Designing a minibinder for a DUF86 domain-containing protein

How does a small helical binder hold a surface that is both oily and charged? On this DUF86 domain-containing protein, methionines, leucines and a valine lie among acidic and basic side chains, and covering the nonpolar groups risks cutting the charged ones off from water. All structures and binding effects here come from computation, not experiment.

Target sequence: MSRNVLVYIKDILQNMRDAEQFIQGMTYEQFVADKKTVNAILRSIEVIGEAAKRVPDDVRAQYPQIPWKEMAGMRDKVIHLYFSVDNETVWLVVKERIPSLQPLIEQIVRDLEDQGT

Starting binder: GREEKRRKVRENLDDAEILVGFFAPAVVQAGARLAASGSREDARIFERQMRTLRKVIERLIERFEEIEREL

This is the structural model for those sequences.
């Protein structure tokens, strides 16, 4: 398996962990008011999406439970008309969906490391 | 104009495809886990994922209602 694939998967995982850390301990109201945190999370979502785009189709096909296309497109869908941020959807991405995805991404890292050792 | 409104409707459809596709699999996976275990913890997870998907759909409806008001 290409070493570049493992790098991309690790980028996804690290940015998922970063986003969770940035929002940790916040209420939704605190999150919306903290533009630095919102922007840091949007950057994490962008990096996740860009890394997902670089994962080869044959690897994506091995993990069909991962929403590869949707990860790649997510940043554009949480910034809508007039460049306003859909804070509720960003919140749901980080608080609800990323925690369910992160163990699946961790498994990919383990699979790829086992293949490369 | 009418062409601008059709573009907004197509963008809203693309938004729905991406957002539903991102969130809905968590519901399916939680439901499958609950079906296998029958546990109260898995039932709570399944309900939470369904409530999350509902919030996403409600957000998509709001986006579409804004477009409708301009029709």

Substitutions are always in the binder. Each trial is compared with the incumbent, the best design so far.

What does P25W+R48H do to the starting design?

Prediction: Affinity falls sharply, and the variant has no reliable placement. In the incumbent, P25 on helix 1 grazes target R97, and R48 on helix 2 forms a salt bridge with target E96. Tryptophan adds bulk, while histidine is shorter than arginine and mostly neutral, so either could be responsible.

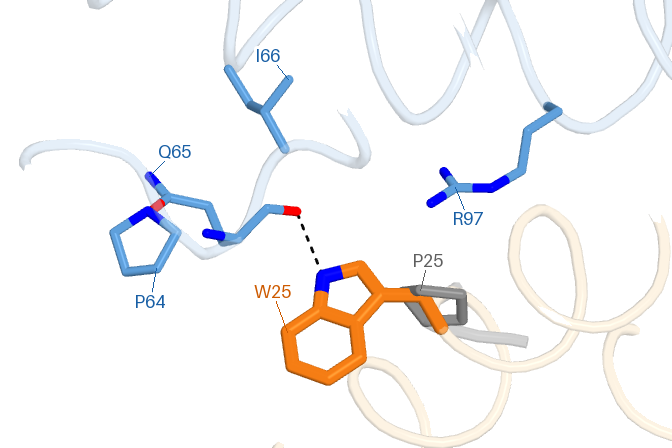
P25W near target Q65 and R97, with the old side chain gray, the new one orange and target residues blue. Each close-up shows one of several predicted models, with close polar atoms joined by dashes; a bond that most other predictions lack is treated as absent in the text.

How does E17N+R59K fare?

Prediction: Affinity is essentially unchanged, and the incumbent stays. Binder position 17 only brushes target E70 either way. Lysine at 59 keeps the salt bridge to target D86 and adds one to E88, while binder I18 loses touch with target K69. Either positive side chain seems to suit this acidic patch.

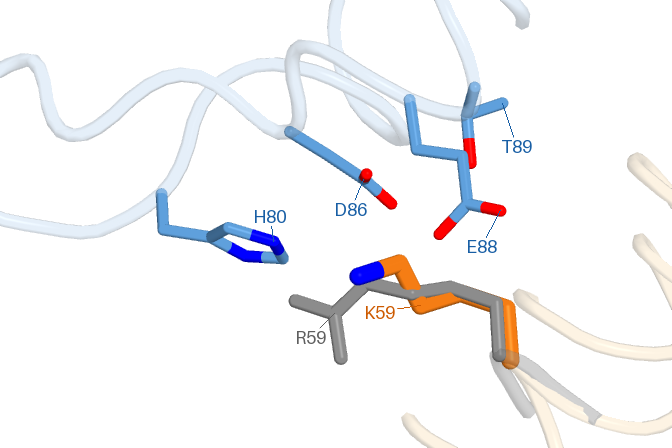
R59K with target D86 and E88.

What follows from F22Y+F23D?

Prediction: Affinity is far lower, with no dependable model of the complex. Binder F22 normally nestles among target P67, E70, M71, M74, V93, R97 and L101, and its neighbour F23 covers target L92, V93 and R97. Burying a hydroxyl or a carboxylate on this largely oily surface is probably costly.

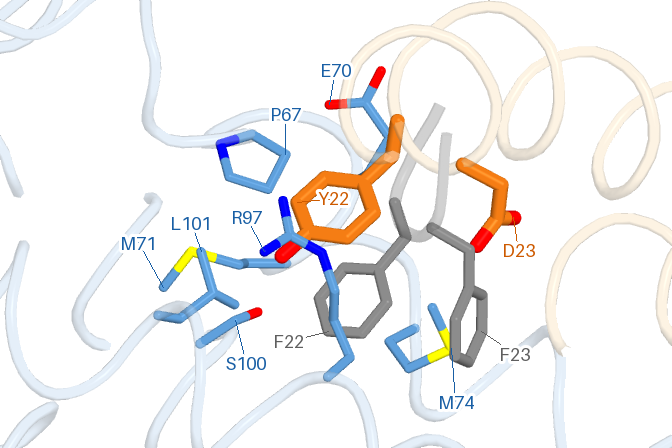
F22Y+F23D overlaid on the earlier pose, with target M71, M74, R97 and L101.

What about R63Q?

Prediction: Affinity drops steeply. On helix 2, R63 makes a hydrogen bond to the backbone of target K77 and a salt bridge with target D86. Shorter, neutral glutamine keeps neither and merely skims target L81, suggesting that reach and charge matter here.

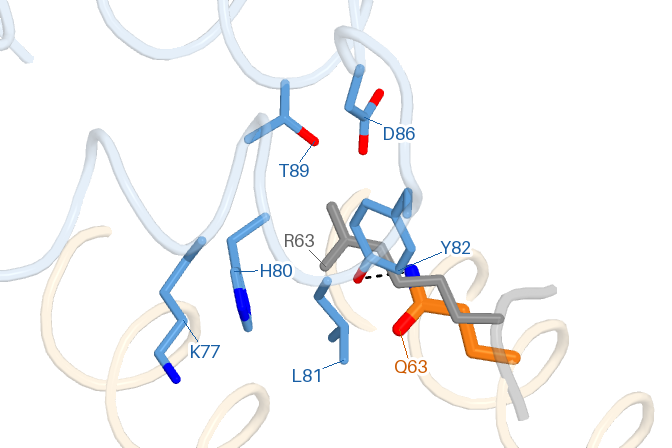
R63Q with target K77, L81 and D86.

How does the binder respond to F22I+F23G?

Prediction: Affinity falls a long way, and the binding arrangement becomes uncertain. Both rings that cover the target's M74 and V93 region are gone. Isoleucine is nonpolar but smaller, and glycine offers no side chain and can loosen a helix, so lost surface is a plausible cause.

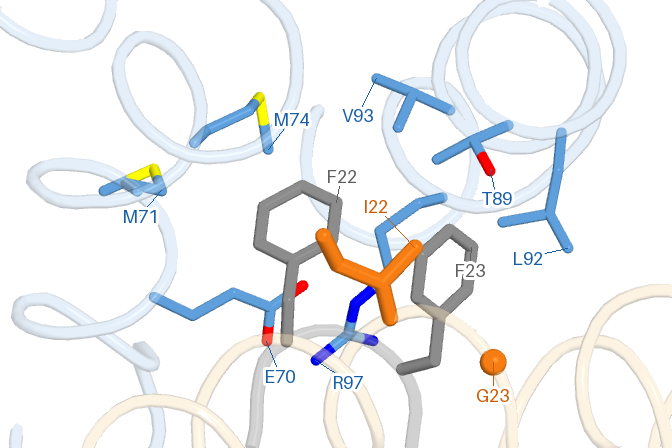
F22I+F23G with target M71, M74, L92 and V93.

Where does L19A+R59Q lead?

Prediction: To much lower affinity and no trustworthy docking. Binder L19 rests against target M74 and K77, and R59 pairs with target D86. Alanine removes nonpolar bulk and glutamine removes charge, and their effects cannot be separated.

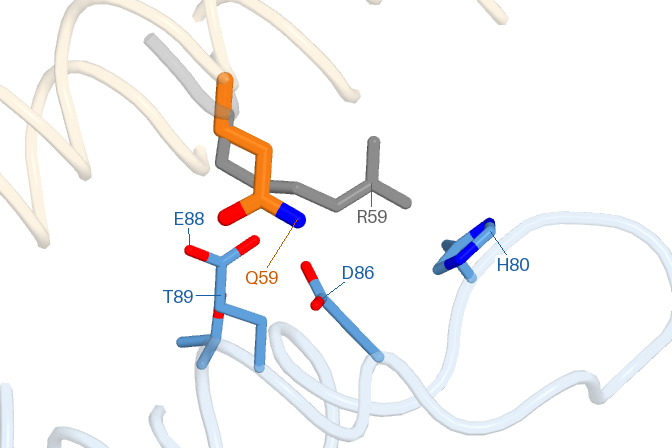
R59Q overlaid on the earlier pose, with target D86 and E88.

What happens with I18H+K55R?

Prediction: Affinity rises, and this becomes the incumbent. On helix 1, I18 lies against target K69, E70 and K77. Histidine gives up K69 but hydrogen-bonds to the backbone of target E70 and A72. On helix 2, arginine keeps lysine's contact with target L92 and adds a salt bridge to E88. Binder L19 also reaches target T89, and binder Q29 bonds to the backbone of target Q65. Either substitution, or both, could supply the gain.

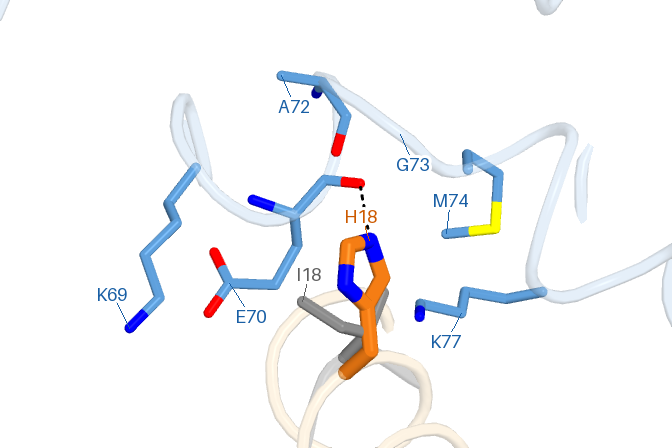
I18H with target E70, A72 and K77.

What is the effect of F23Y+R48L?

Prediction: Affinity is much lower, and no convincing complex emerges. Tyrosine brings a hydroxyl to the ring that covers target L92 and V93, while leucine cannot replace arginine's salt bridge with target E96. Both are plausible liabilities.

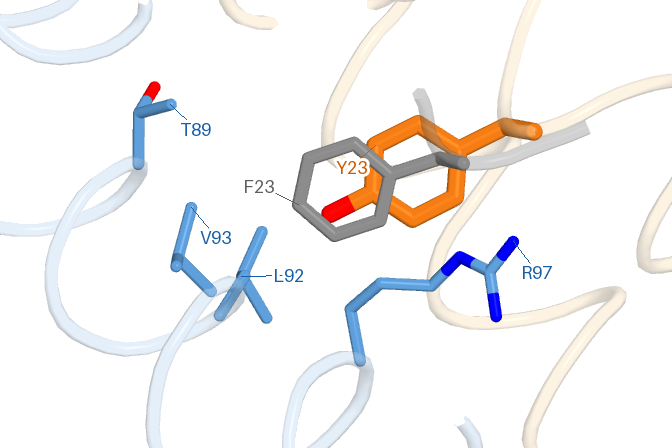
F23Y overlaid on the earlier pose, with target L92, V93 and R97.

And R63Q+I67L?

Prediction: Affinity falls. Glutamine hydrogen-bonds to target D86 but forfeits arginine's salt bridge, its bond to the target K77 backbone and its contact with H80. Binder L19 slips off target K77, though R59 gains a salt bridge to target E88. Binder position 67 makes no lasting contact before or after, so suspicion rests on R63Q.

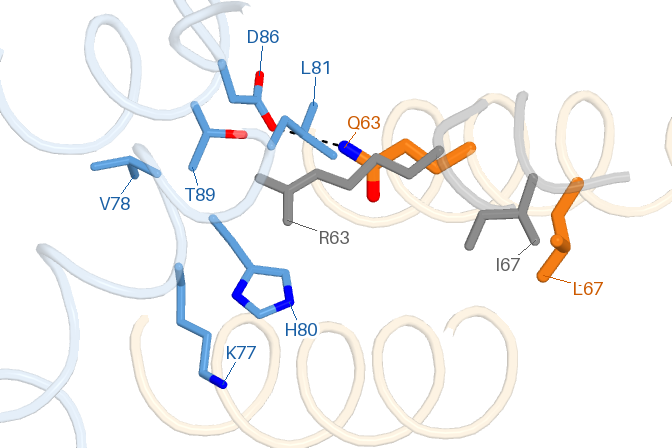
R63Q+I67L with target K77, H80 and D86.

What comes of H18F+P25A?

Prediction: Affinity falls heavily. Phenylalanine lies against target E70, G73, M74 and K77 but cannot make histidine's backbone hydrogen bonds. Binder L19, F22 and Q29 lose contacts with target K77, M71 and Q65 respectively, and binder E62 nears the like-charged target E88. Alanine grazes target R97 much as proline does. The larger ring may unseat helix 1, although removing proline could also reshape it.

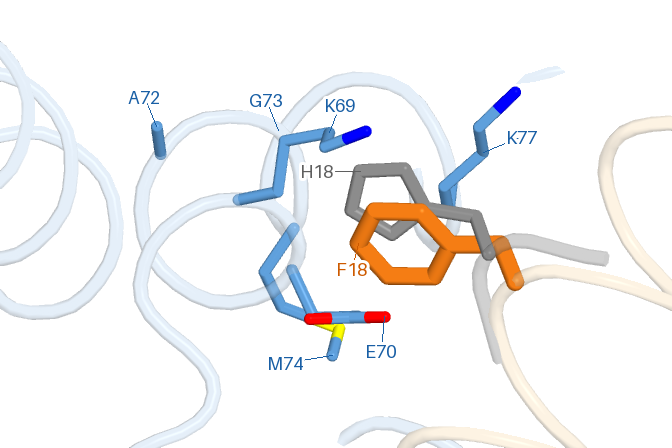
H18F with target E70, G73, M74 and K77.

What does A26G do?

Prediction: Affinity holds about level, and the incumbent stays. Removing this helix 1 methyl group leaves only a glancing contact with target R97. Binder Q49 gains a hydrogen bond to the target E96 backbone, while Q29 loses its bond to target Q65. The methyl appears to contribute little.

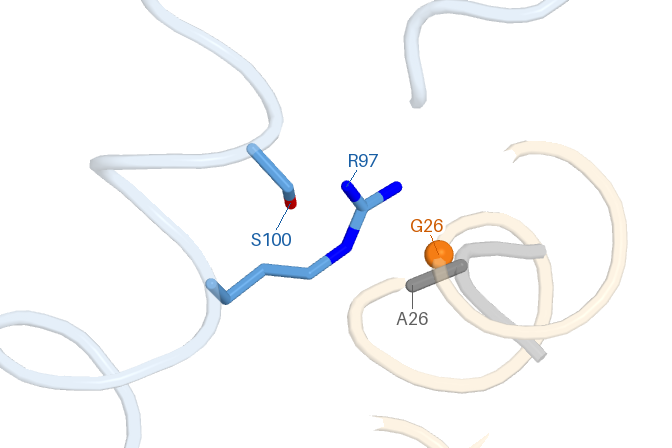
A26G with target R97 and S100.

How does P25W+T52K compare?

Prediction: Affinity is far lower, and the binder's position cannot be modelled reliably. T52 on helix 2 sits against target L92 and E96, where a long lysine might crowd the interface. Tryptophan, replacing a proline that just reaches target R97, is common to this loss and an earlier one, but is never tested alone.

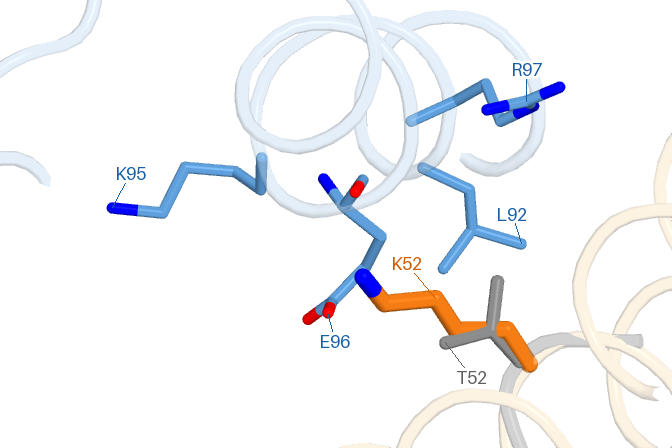
T52K overlaid on the earlier pose, with target L92, K95 and E96.

What does R63Q do alone, now that the binder carries H18 and R55?

Prediction: Affinity is lower, though the loss is milder than in the starting design. Glutamine again trades arginine's links to target K77, H80 and D86 for a neutral hydrogen bond to D86, and binder L19 leaves target K77. R63Q is thus enough to explain the decline seen when it accompanies I67L.

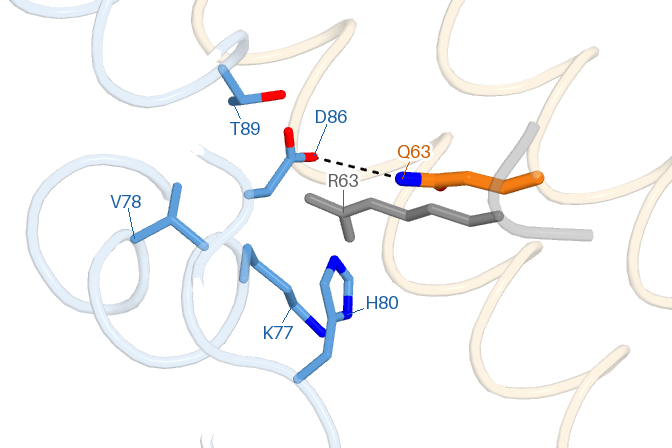
R63Q with target K77, H80 and D86.

What about E70Y, near the end of the binder's helix 2?

Prediction: Affinity is higher, and the variant takes over as incumbent. The glutamate has no persistent partner on the target, whereas tyrosine settles against target L81. Its ring probably extends the interface by shielding that leucine from water.

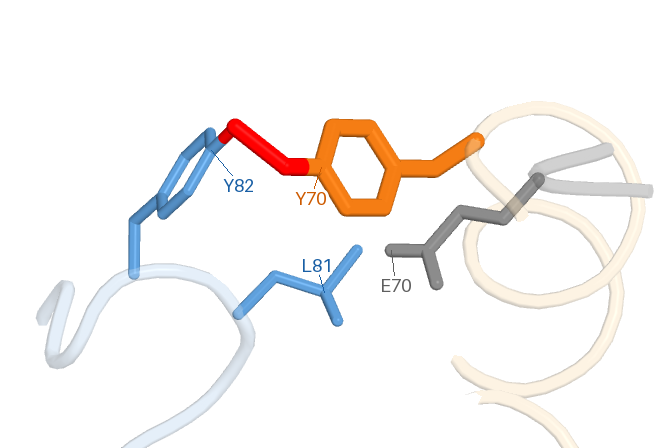
E70Y with target L81 and Y82.

What results from D14W+F22T?

Prediction: A large fall in affinity, with the bound arrangement left unresolved. Tryptophan cannot form the salt bridge between binder D14 and target K77, and small, polar threonine is unlikely to fill F22's place beside target M71, M74 and L101. Either change could account for the loss.

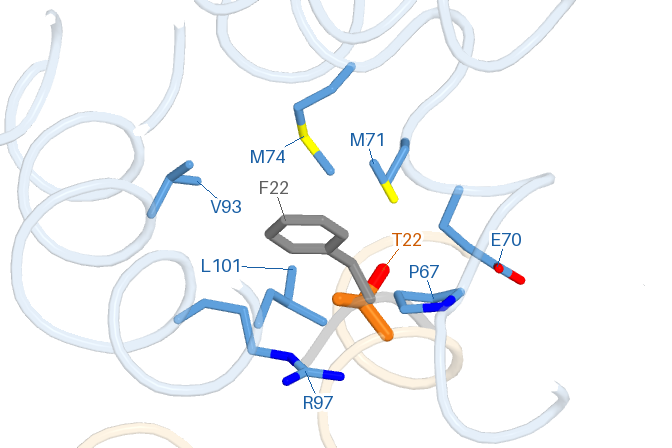
F22T overlaid on the earlier pose, with target M71, M74, V93 and L101.

How does A26G behave with binder Y70 in place?

Prediction: Affinity again scarcely moves, so alanine stays. Contact with target R97 thins and binder Q49 bonds to the target E96 backbone, perhaps offsetting that small loss.

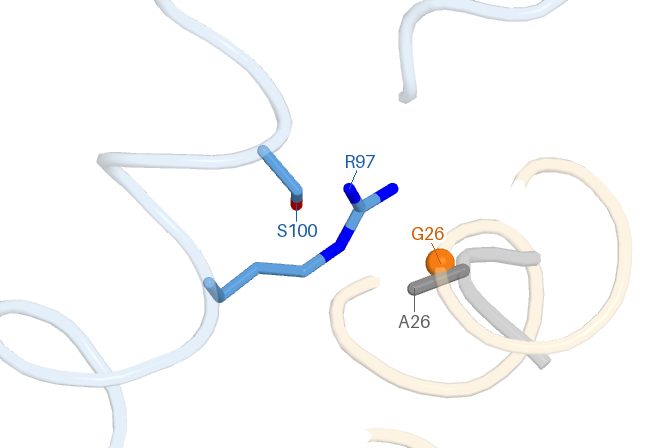
A26G with target R97 and S100.

What does H18M do?

Prediction: Affinity is about the same, and histidine is kept. Methionine lacks the hydrogen bonds to the target E70 and A72 backbone and leaves M74, but lies along target K69, E70 and K77. Those bonds therefore seem dispensable when a flexible side chain fits the space, and their loss alone may not explain the H18F+P25A result.

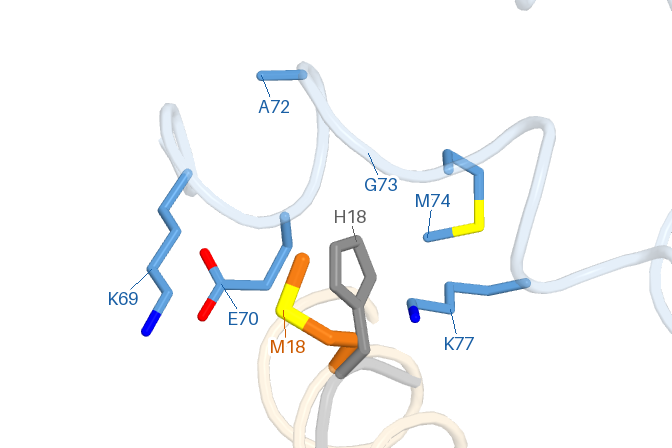
H18M with target K69, E70 and K77.

The best design overall carries I18H+K55R+E70Y. Its predicted affinity is far higher than the starting binder's, and its interface is modelled with confidence.

Final binder: GREEKRRKVRENLDDAEHLVGFFAPAVVQAGARLAASGSREDARIFERQMRTLRRVIERLIERFEEIERYL

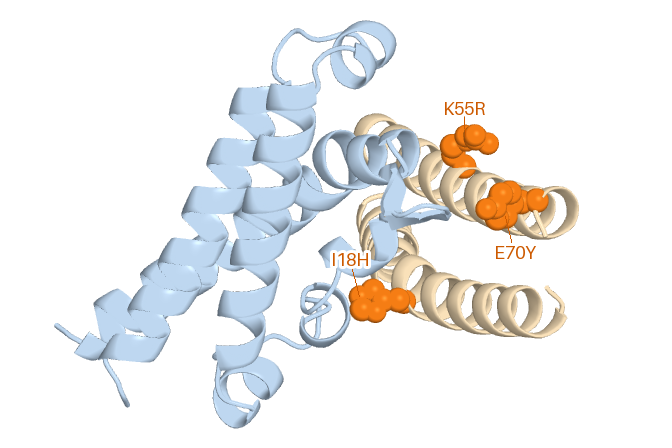
The whole final complex, with the target pale blue, the binder pale orange and side chains that differ from the start as orange spheres.

For this target, the predictions favor a nonpolar centre ringed by complementary charges. Binder L19, F22 and F23 cover the patch around target M74, L92 and V93. Every variant that shrinks them or adds polarity has much lower predicted affinity, although each carries a second substitution. Around them, the favored design sets acidic D14 and D15 against target K77, R48 against target E96, R55 against target E88, and arginine or lysine at 59 against target D86. The best-supported individual choices are arginine at 63, bridging target D86 and the K77 backbone, and tyrosine at 70, covering target L81. Binder position 18 accepts histidine or methionine, and 26 accepts alanine or glycine. The predictions argue against glutamine at 63 and, less conclusively, against phenylalanine at 18, tryptophan at 25 and removing the charge at 14, 48 or 59.